User: The target is desulfoferrodoxin from Lachnospiraceae, or possibly one domain of it: MVKFFKCNTCGNFVETIYKTPVPMMCCGQKMEEIVANTVDAAFEKHIPDVKIDGDTIHVQVGSVIHPMTEEHYIQWVLVETEKGIQRKDLKPNEEPVADFVIKDDKAIAVYAYCNLHGLWKFEIK

The starting minibinder is: YTPEEVDEALAVLERLRREGREQALEQNAELMFEQMTRAFERRGNSAALADFLRRARRIVLGQ

Where do they meet?

Advisor: The site includes the target's helical F43 and E44, strand residues D49 to K51 and W120 to I124, and loop residues such as N37 to A41, I47, S63 and K125. The binder faces it with its first two helices and the loop between them. Every structure and binding effect described here is computed rather than measured.

User: Taking the starting design as the incumbent, what does A24G do?

Advisor: A24, in the binder's second helix, grazes the target's F122. The glycine design underperforms badly in silico and has no reliable docked position. Glycine may loosen the helix as well as remove that small contact.

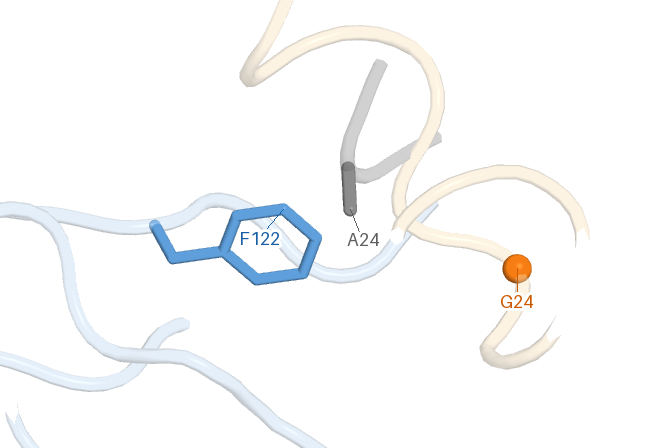
A24G beside the target's F122, with the old side chain gray, the new one orange and target residues blue. Here and below, any dashes link polar atoms that lie close in one sampled model; only those that persist from model to model count as bonds in the text.

User: And R21H?

Advisor: The binder's loop residue R21 forms a salt bridge with the target's D49, hydrogen-bonds to the V50 backbone and lies against K51 despite their like charges. In silico, histidine underperforms by a wide margin. Its placement is uncertain, but a shorter, mostly neutral side chain probably cannot sustain the bridge.

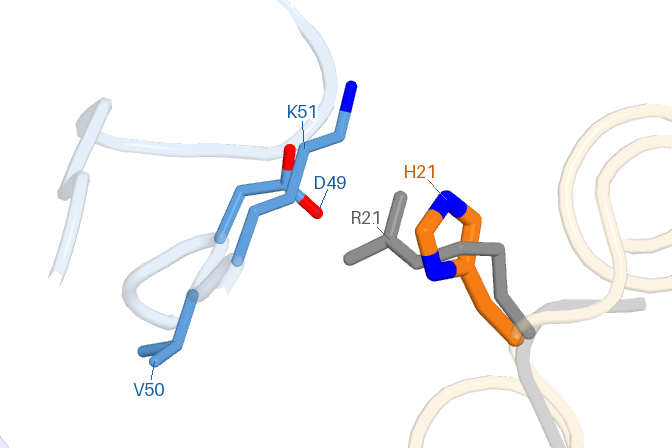
R21H with the target's D49, V50 and K51.

User: What about A24R?

Advisor: Arginine replaces the methyl group that brushes the target's F122, and the design underperforms in silico. No dependable arrangement emerges, so it is only a guess that the long, charged chain fits poorly here.

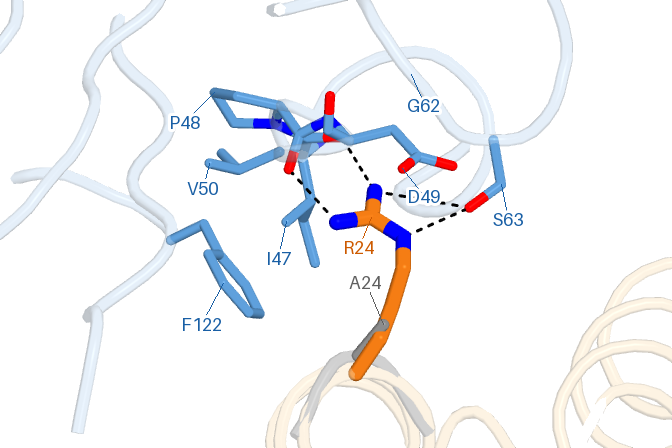
A24R near the target's D49, V50 and F122.

User: How does R21D fare?

Advisor: This reverses the charge that pairs with the target's D49. The design underperforms heavily in silico, without a trustworthy binding geometry. Repulsion from D49 plausibly outweighs any attraction to K51.

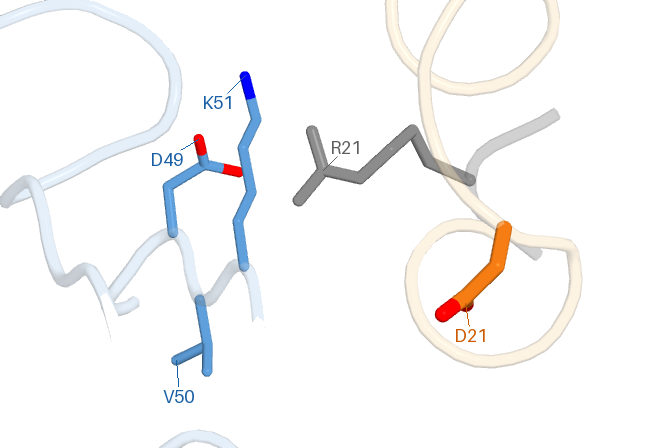
R21D with the target's D49, V50 and K51.

User: And A24W?

Advisor: The alanine at the edge of the target's F122 becomes the largest side chain. Tryptophan greatly underperforms the incumbent in silico. The modelled docking is unsettled, perhaps because the double ring needs more room than there is.

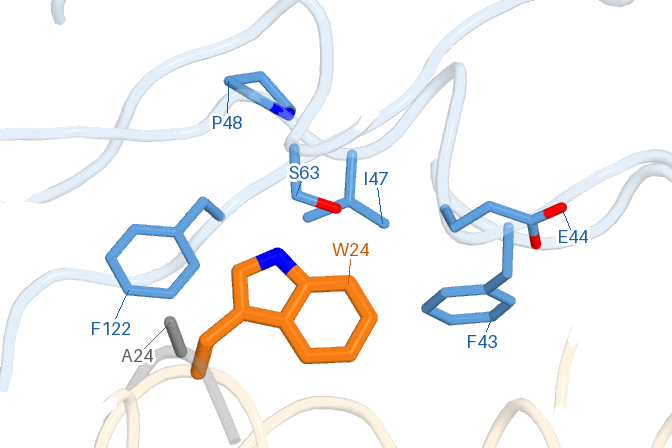
A24W near the target's I47, P48 and F122.

User: What happens with R21N?

Advisor: A neutral amide replaces the arginine that meets the target's D49, V50 and K51. It underperforms in silico, and the binder's position is unclear. Asparagine can donate hydrogen bonds, but probably lacks the reach and charge needed.

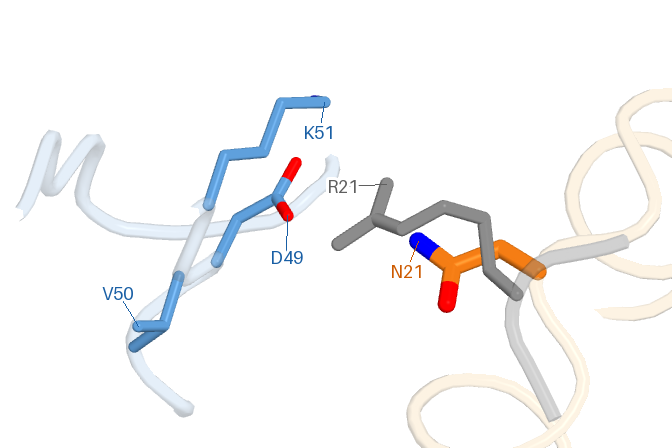
R21N with the target's D49, V50 and K51.

User: And A24H?

Advisor: The alanine skimming the target's F122 becomes a polar ring. This design outperforms the start in silico and becomes the incumbent. H24 nestles against the target's D49, V50 and F122 and hydrogen-bonds to the V50 backbone. The binder's Q23 also gains contact with F122, and its Q35 with D40. Histidine seems to combine a size and bonding geometry that glycine, arginine and tryptophan lack.

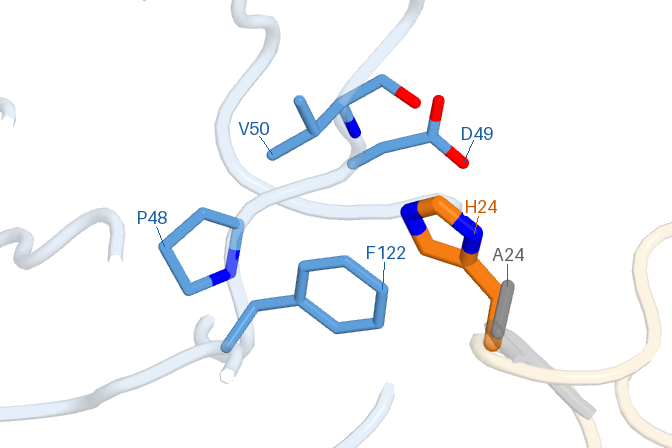
A24H with the target's P48, D49, V50 and F122.

User: What does Q23L do?

Advisor: The binder's Q23 rests against the target's F122 and K125 and hydrogen-bonds to the K125 backbone. Leucine underperforms sharply in silico, leaving the complex poorly defined. Its side chain cannot hydrogen-bond, which may explain the loss.

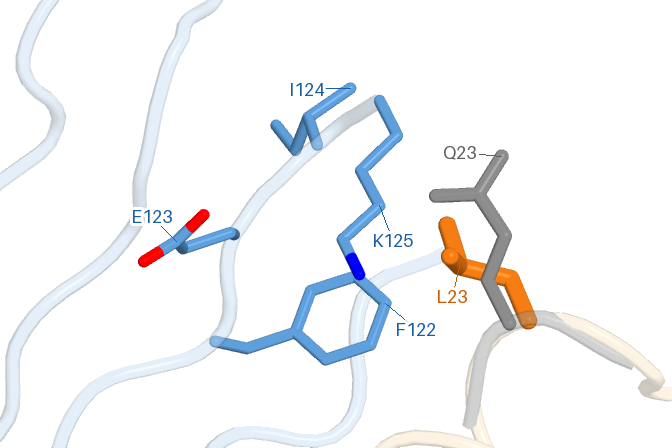
Q23L beside the target's F122 to K125.

User: And A9Q together with L16V?

Advisor: In the binder's first helix, A9 sits against the target's F43, while L16 grazes D49 and S63. The pair underperforms in silico. Q9 keeps F43 and adds a hydrogen bond to E44, V16 brushes only S63, and the binder's Q35 loses D40. Neither mutation can be blamed alone, but an extra hydrogen bond does not guarantee a gain.

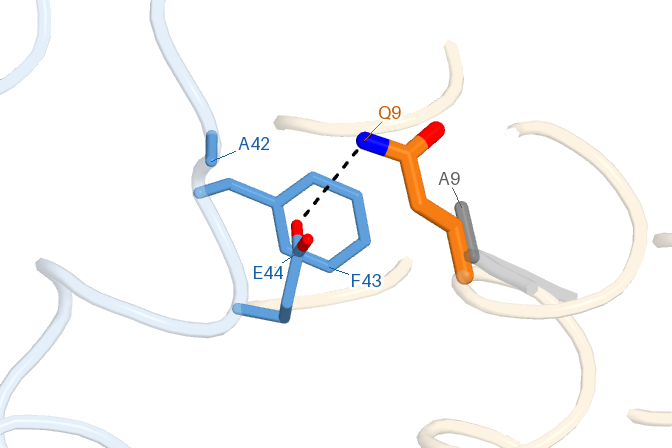
A9Q with the target's A42, F43 and E44.

User: What about R21V?

Advisor: A short, branched hydrophobe replaces the arginine bonded to the target's D49 and V50. In silico the design underperforms severely, with no convincing placement. Valine's side chain can make neither bond, the likely cause.

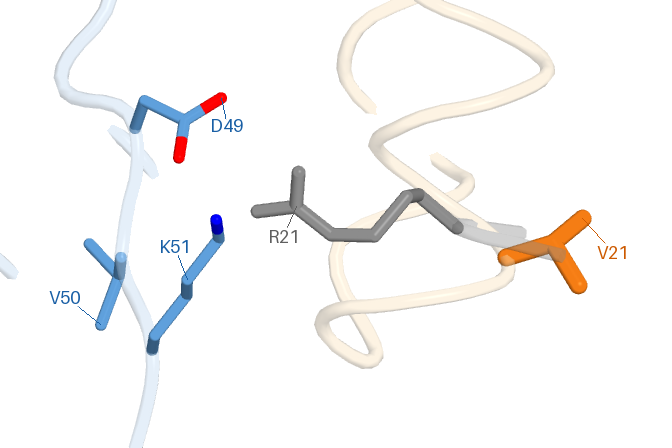
R21V with the target's D49, V50 and K51.

User: And R21Y with M32L?

Advisor: The binder's R21 bridges to the target's D49, and its M32 leans on F43. Together the mutations underperform by a large margin in silico, and the docking is unresolved. Losing arginine would fit the earlier results, though leucine's share is unknown.

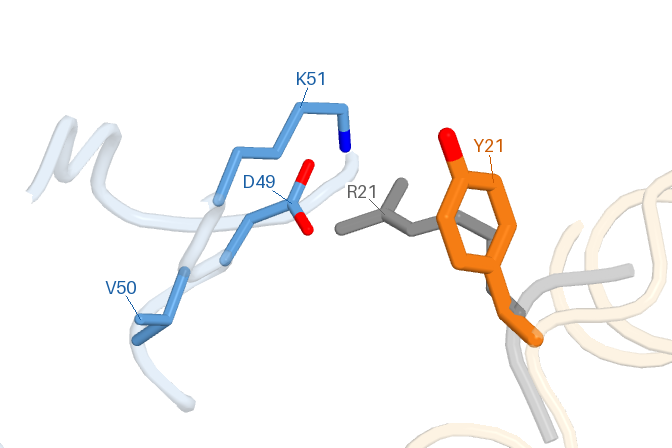
R21Y with the target's D49, V50 and K51.

User: How does Q35E do?

Advisor: The binder's Q35 hydrogen-bonds to the backbone of the target's V39 and A41 and touches D40. Glutamate underperforms in silico and yields no firm geometry. It has a similar shape, but loses the amide donor and is probably repelled by D40.

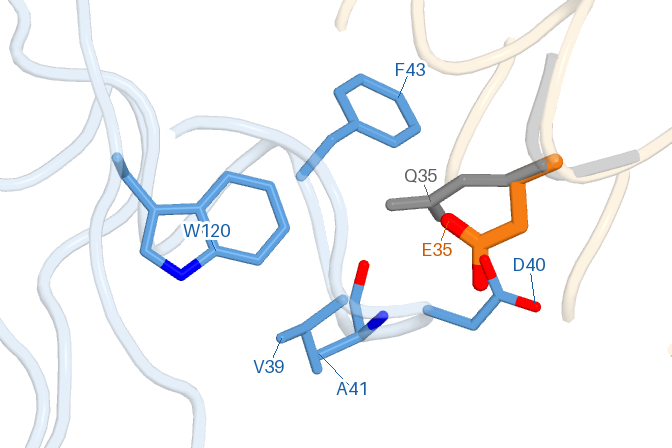
Q35E near the target's V39, D40 and A41.

User: And V12A?

Advisor: V12, in the binder's first helix, lies against the target's E44. Alanine outperforms it in silico, giving a new incumbent. A12 still touches E44, while the binder's L13 regains contact with F43 and its N28 reaches I47. The smaller side chain may let the helices settle closer to the target.

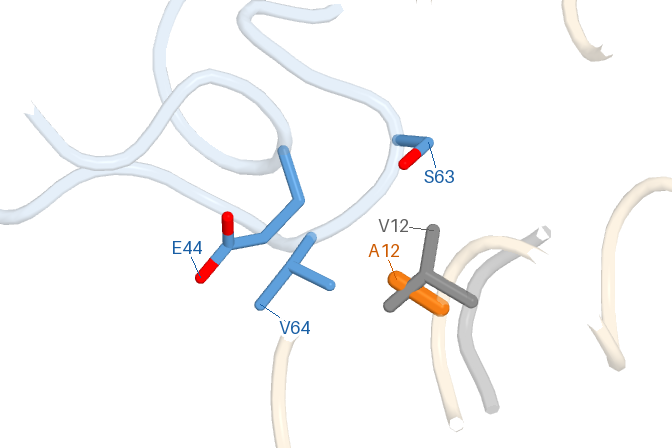
V12A with the target's E44, S63 and V64.

User: What does N28L do?

Advisor: The binder's N28 contacts the target's F43 and I47. The leucine design underperforms in silico. L28 keeps both contacts, the binder's Y1 picks up F43, and its E8 pairs with K45. However, its L13 loses F43 and its Q35 loses the bond to V39, suggesting that leucine shifts the binder unfavorably.

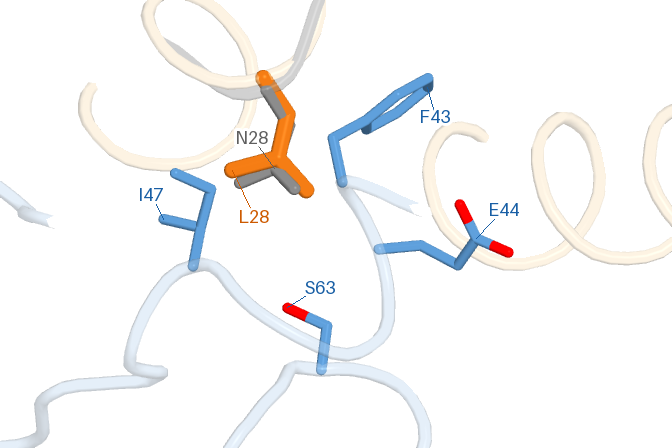
N28L near the target's F43, E44 and I47.

User: And N28R?

Advisor: Arginine replaces the same asparagine beside the target's F43 and I47. It underperforms markedly in silico, a large drop with no credible docked structure. Both replacements are bulkier than asparagine, so space may be tight here.

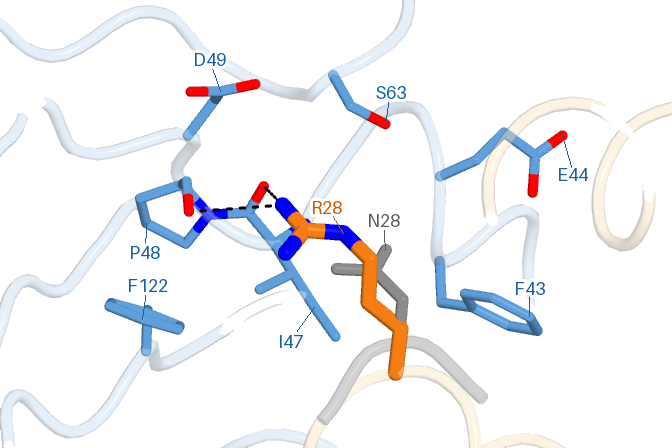
N28R near the target's F43, I47 and F122.

User: What about M36F?

Advisor: M36, in the binder's second helix, has no consistent contact with the target. The design outperforms the incumbent in silico and takes its place. F36 has no lasting contact either, and the binder's Q35 loses D40. The contacts do not explain the gain, though better packing within the binder is possible.

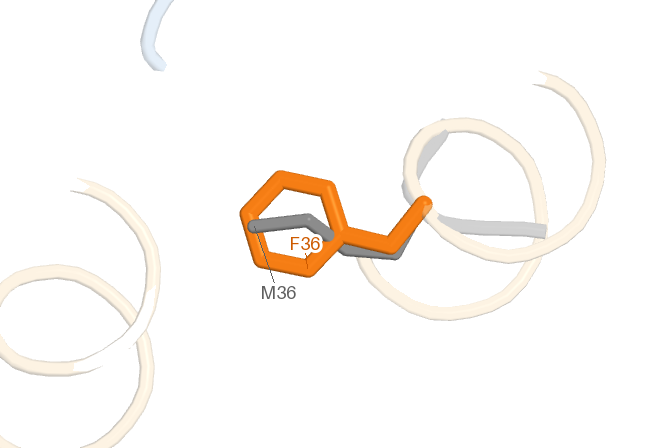
M36F, with no target residue close enough to be drawn.

User: And M32A with L61E?

Advisor: The binder's M32 touches the target's F43, while L61, in its third helix, makes no regular target contact. In silico the pair outperforms the incumbent, and both mutations carry forward. A32 still meets F43, and E61 stays off the interface. The contacts offer no explanation, and credit cannot be divided.

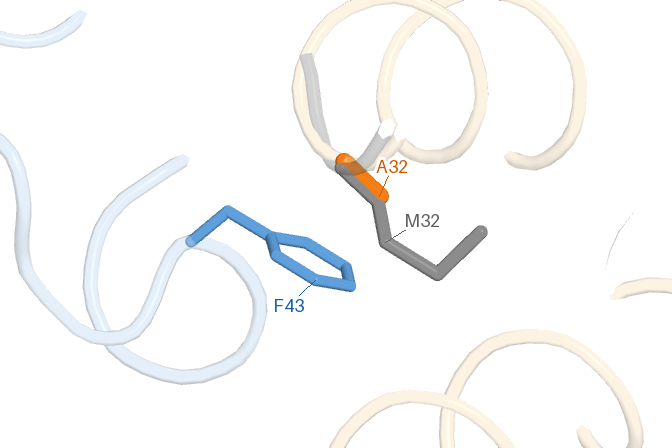
M32A beside the target's F43.

User: What happens with E8D and L31K?

Advisor: The binder's E8 sits near the target's like-charged E44, and its L31 lies against N37, F43, I47 and W120. This combination outperforms in silico and becomes the incumbent. D8 only grazes E44. K31 keeps F43, I47 and W120, hydrogen-bonds to the N37 and V39 backbone, and forms a salt bridge with D40. The binder's Q35 trades its V39 bond for contact with D40, and its Q23 regains F122. Lysine's greasy stem and charged tip plausibly suit this mixed patch, but reduced repulsion at position 8 could also contribute.

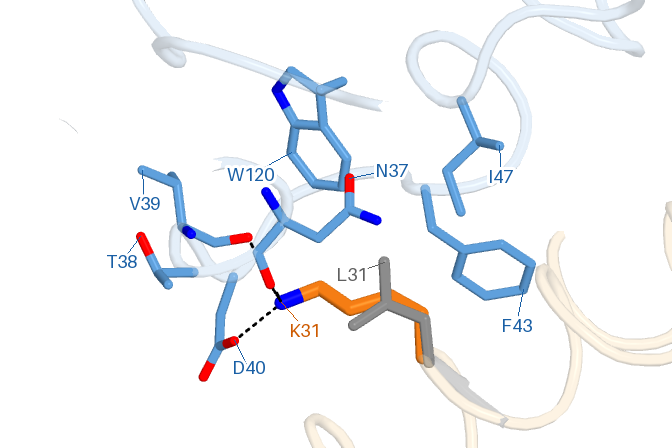
L31K with the target's N37, V39, D40, F43, I47 and W120.

User: And E26Y with F36Y?

Advisor: The binder's E26 brushes the target's K125, and its F36 now just reaches F43. The double mutation underperforms drastically in silico, and its position on the target is uncertain. Losing a charge near K125 or burying a hydroxyl at position 36 might be responsible, but the two cannot be separated.

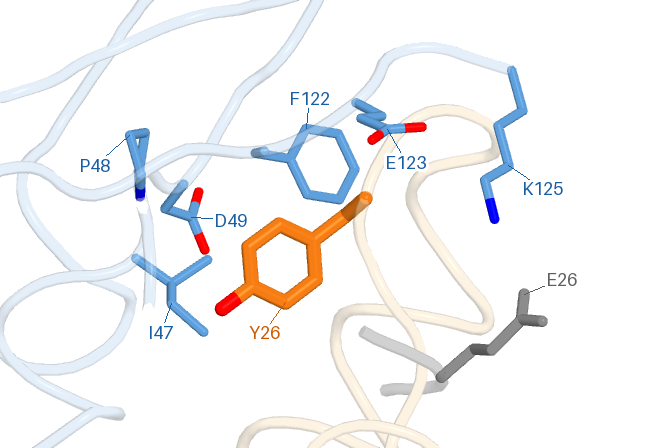
E26Y near the target's F122, E123 and K125.

User: Which design is best overall?

Advisor: It is the one carrying E8D, V12A, A24H, L31K, M32A, M36F and L61E: YTPEEVDDALAALERLRREGREQHLEQNAEKAFEQFTRAFERRGNSAALADFLRRARRIVEGQ

It far outperforms the start in silico, and its interface is predicted with confidence.

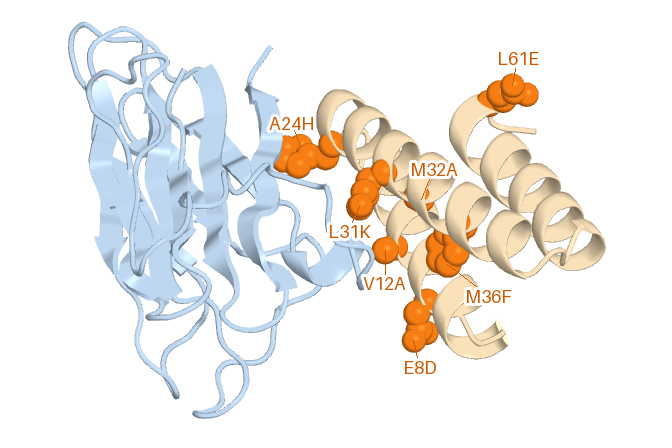
The final complex, with the target pale blue, the binder pale orange and the side chains that differ from the start as orange spheres.

User: What does this target want from a binder?

Advisor: At the target's D49 and V50, the predictions favor arginine at binder position 21, for its reach and charge, and histidine at 24, for a ring that both packs and hydrogen-bonds. Along F122 to K125, the binder's Q23 and Q27 combine side-chain packing with bonds to the target's backbone, although Q27 is untested.

Around the target's F43, E44 and I47, the predictions favor mostly compact binder residues, A9, A12, N28 and A32, alongside L13. Near the target's D40, they favor positive charges and hydrogen-bond donors: the binder's K31, Q35 and R38. Of these, A9, K31 and A32 are supported only by paired mutations, and L13 and R38 only by their modelled contacts. Within the binder, phenylalanine is preferred to methionine at 36.

The predictions argue against replacing the binder's R21, putting glycine, arginine or tryptophan at 24, or using leucine at 23. They also disfavor enlarging residue 28 and placing an acid at 35, beside the target's D40.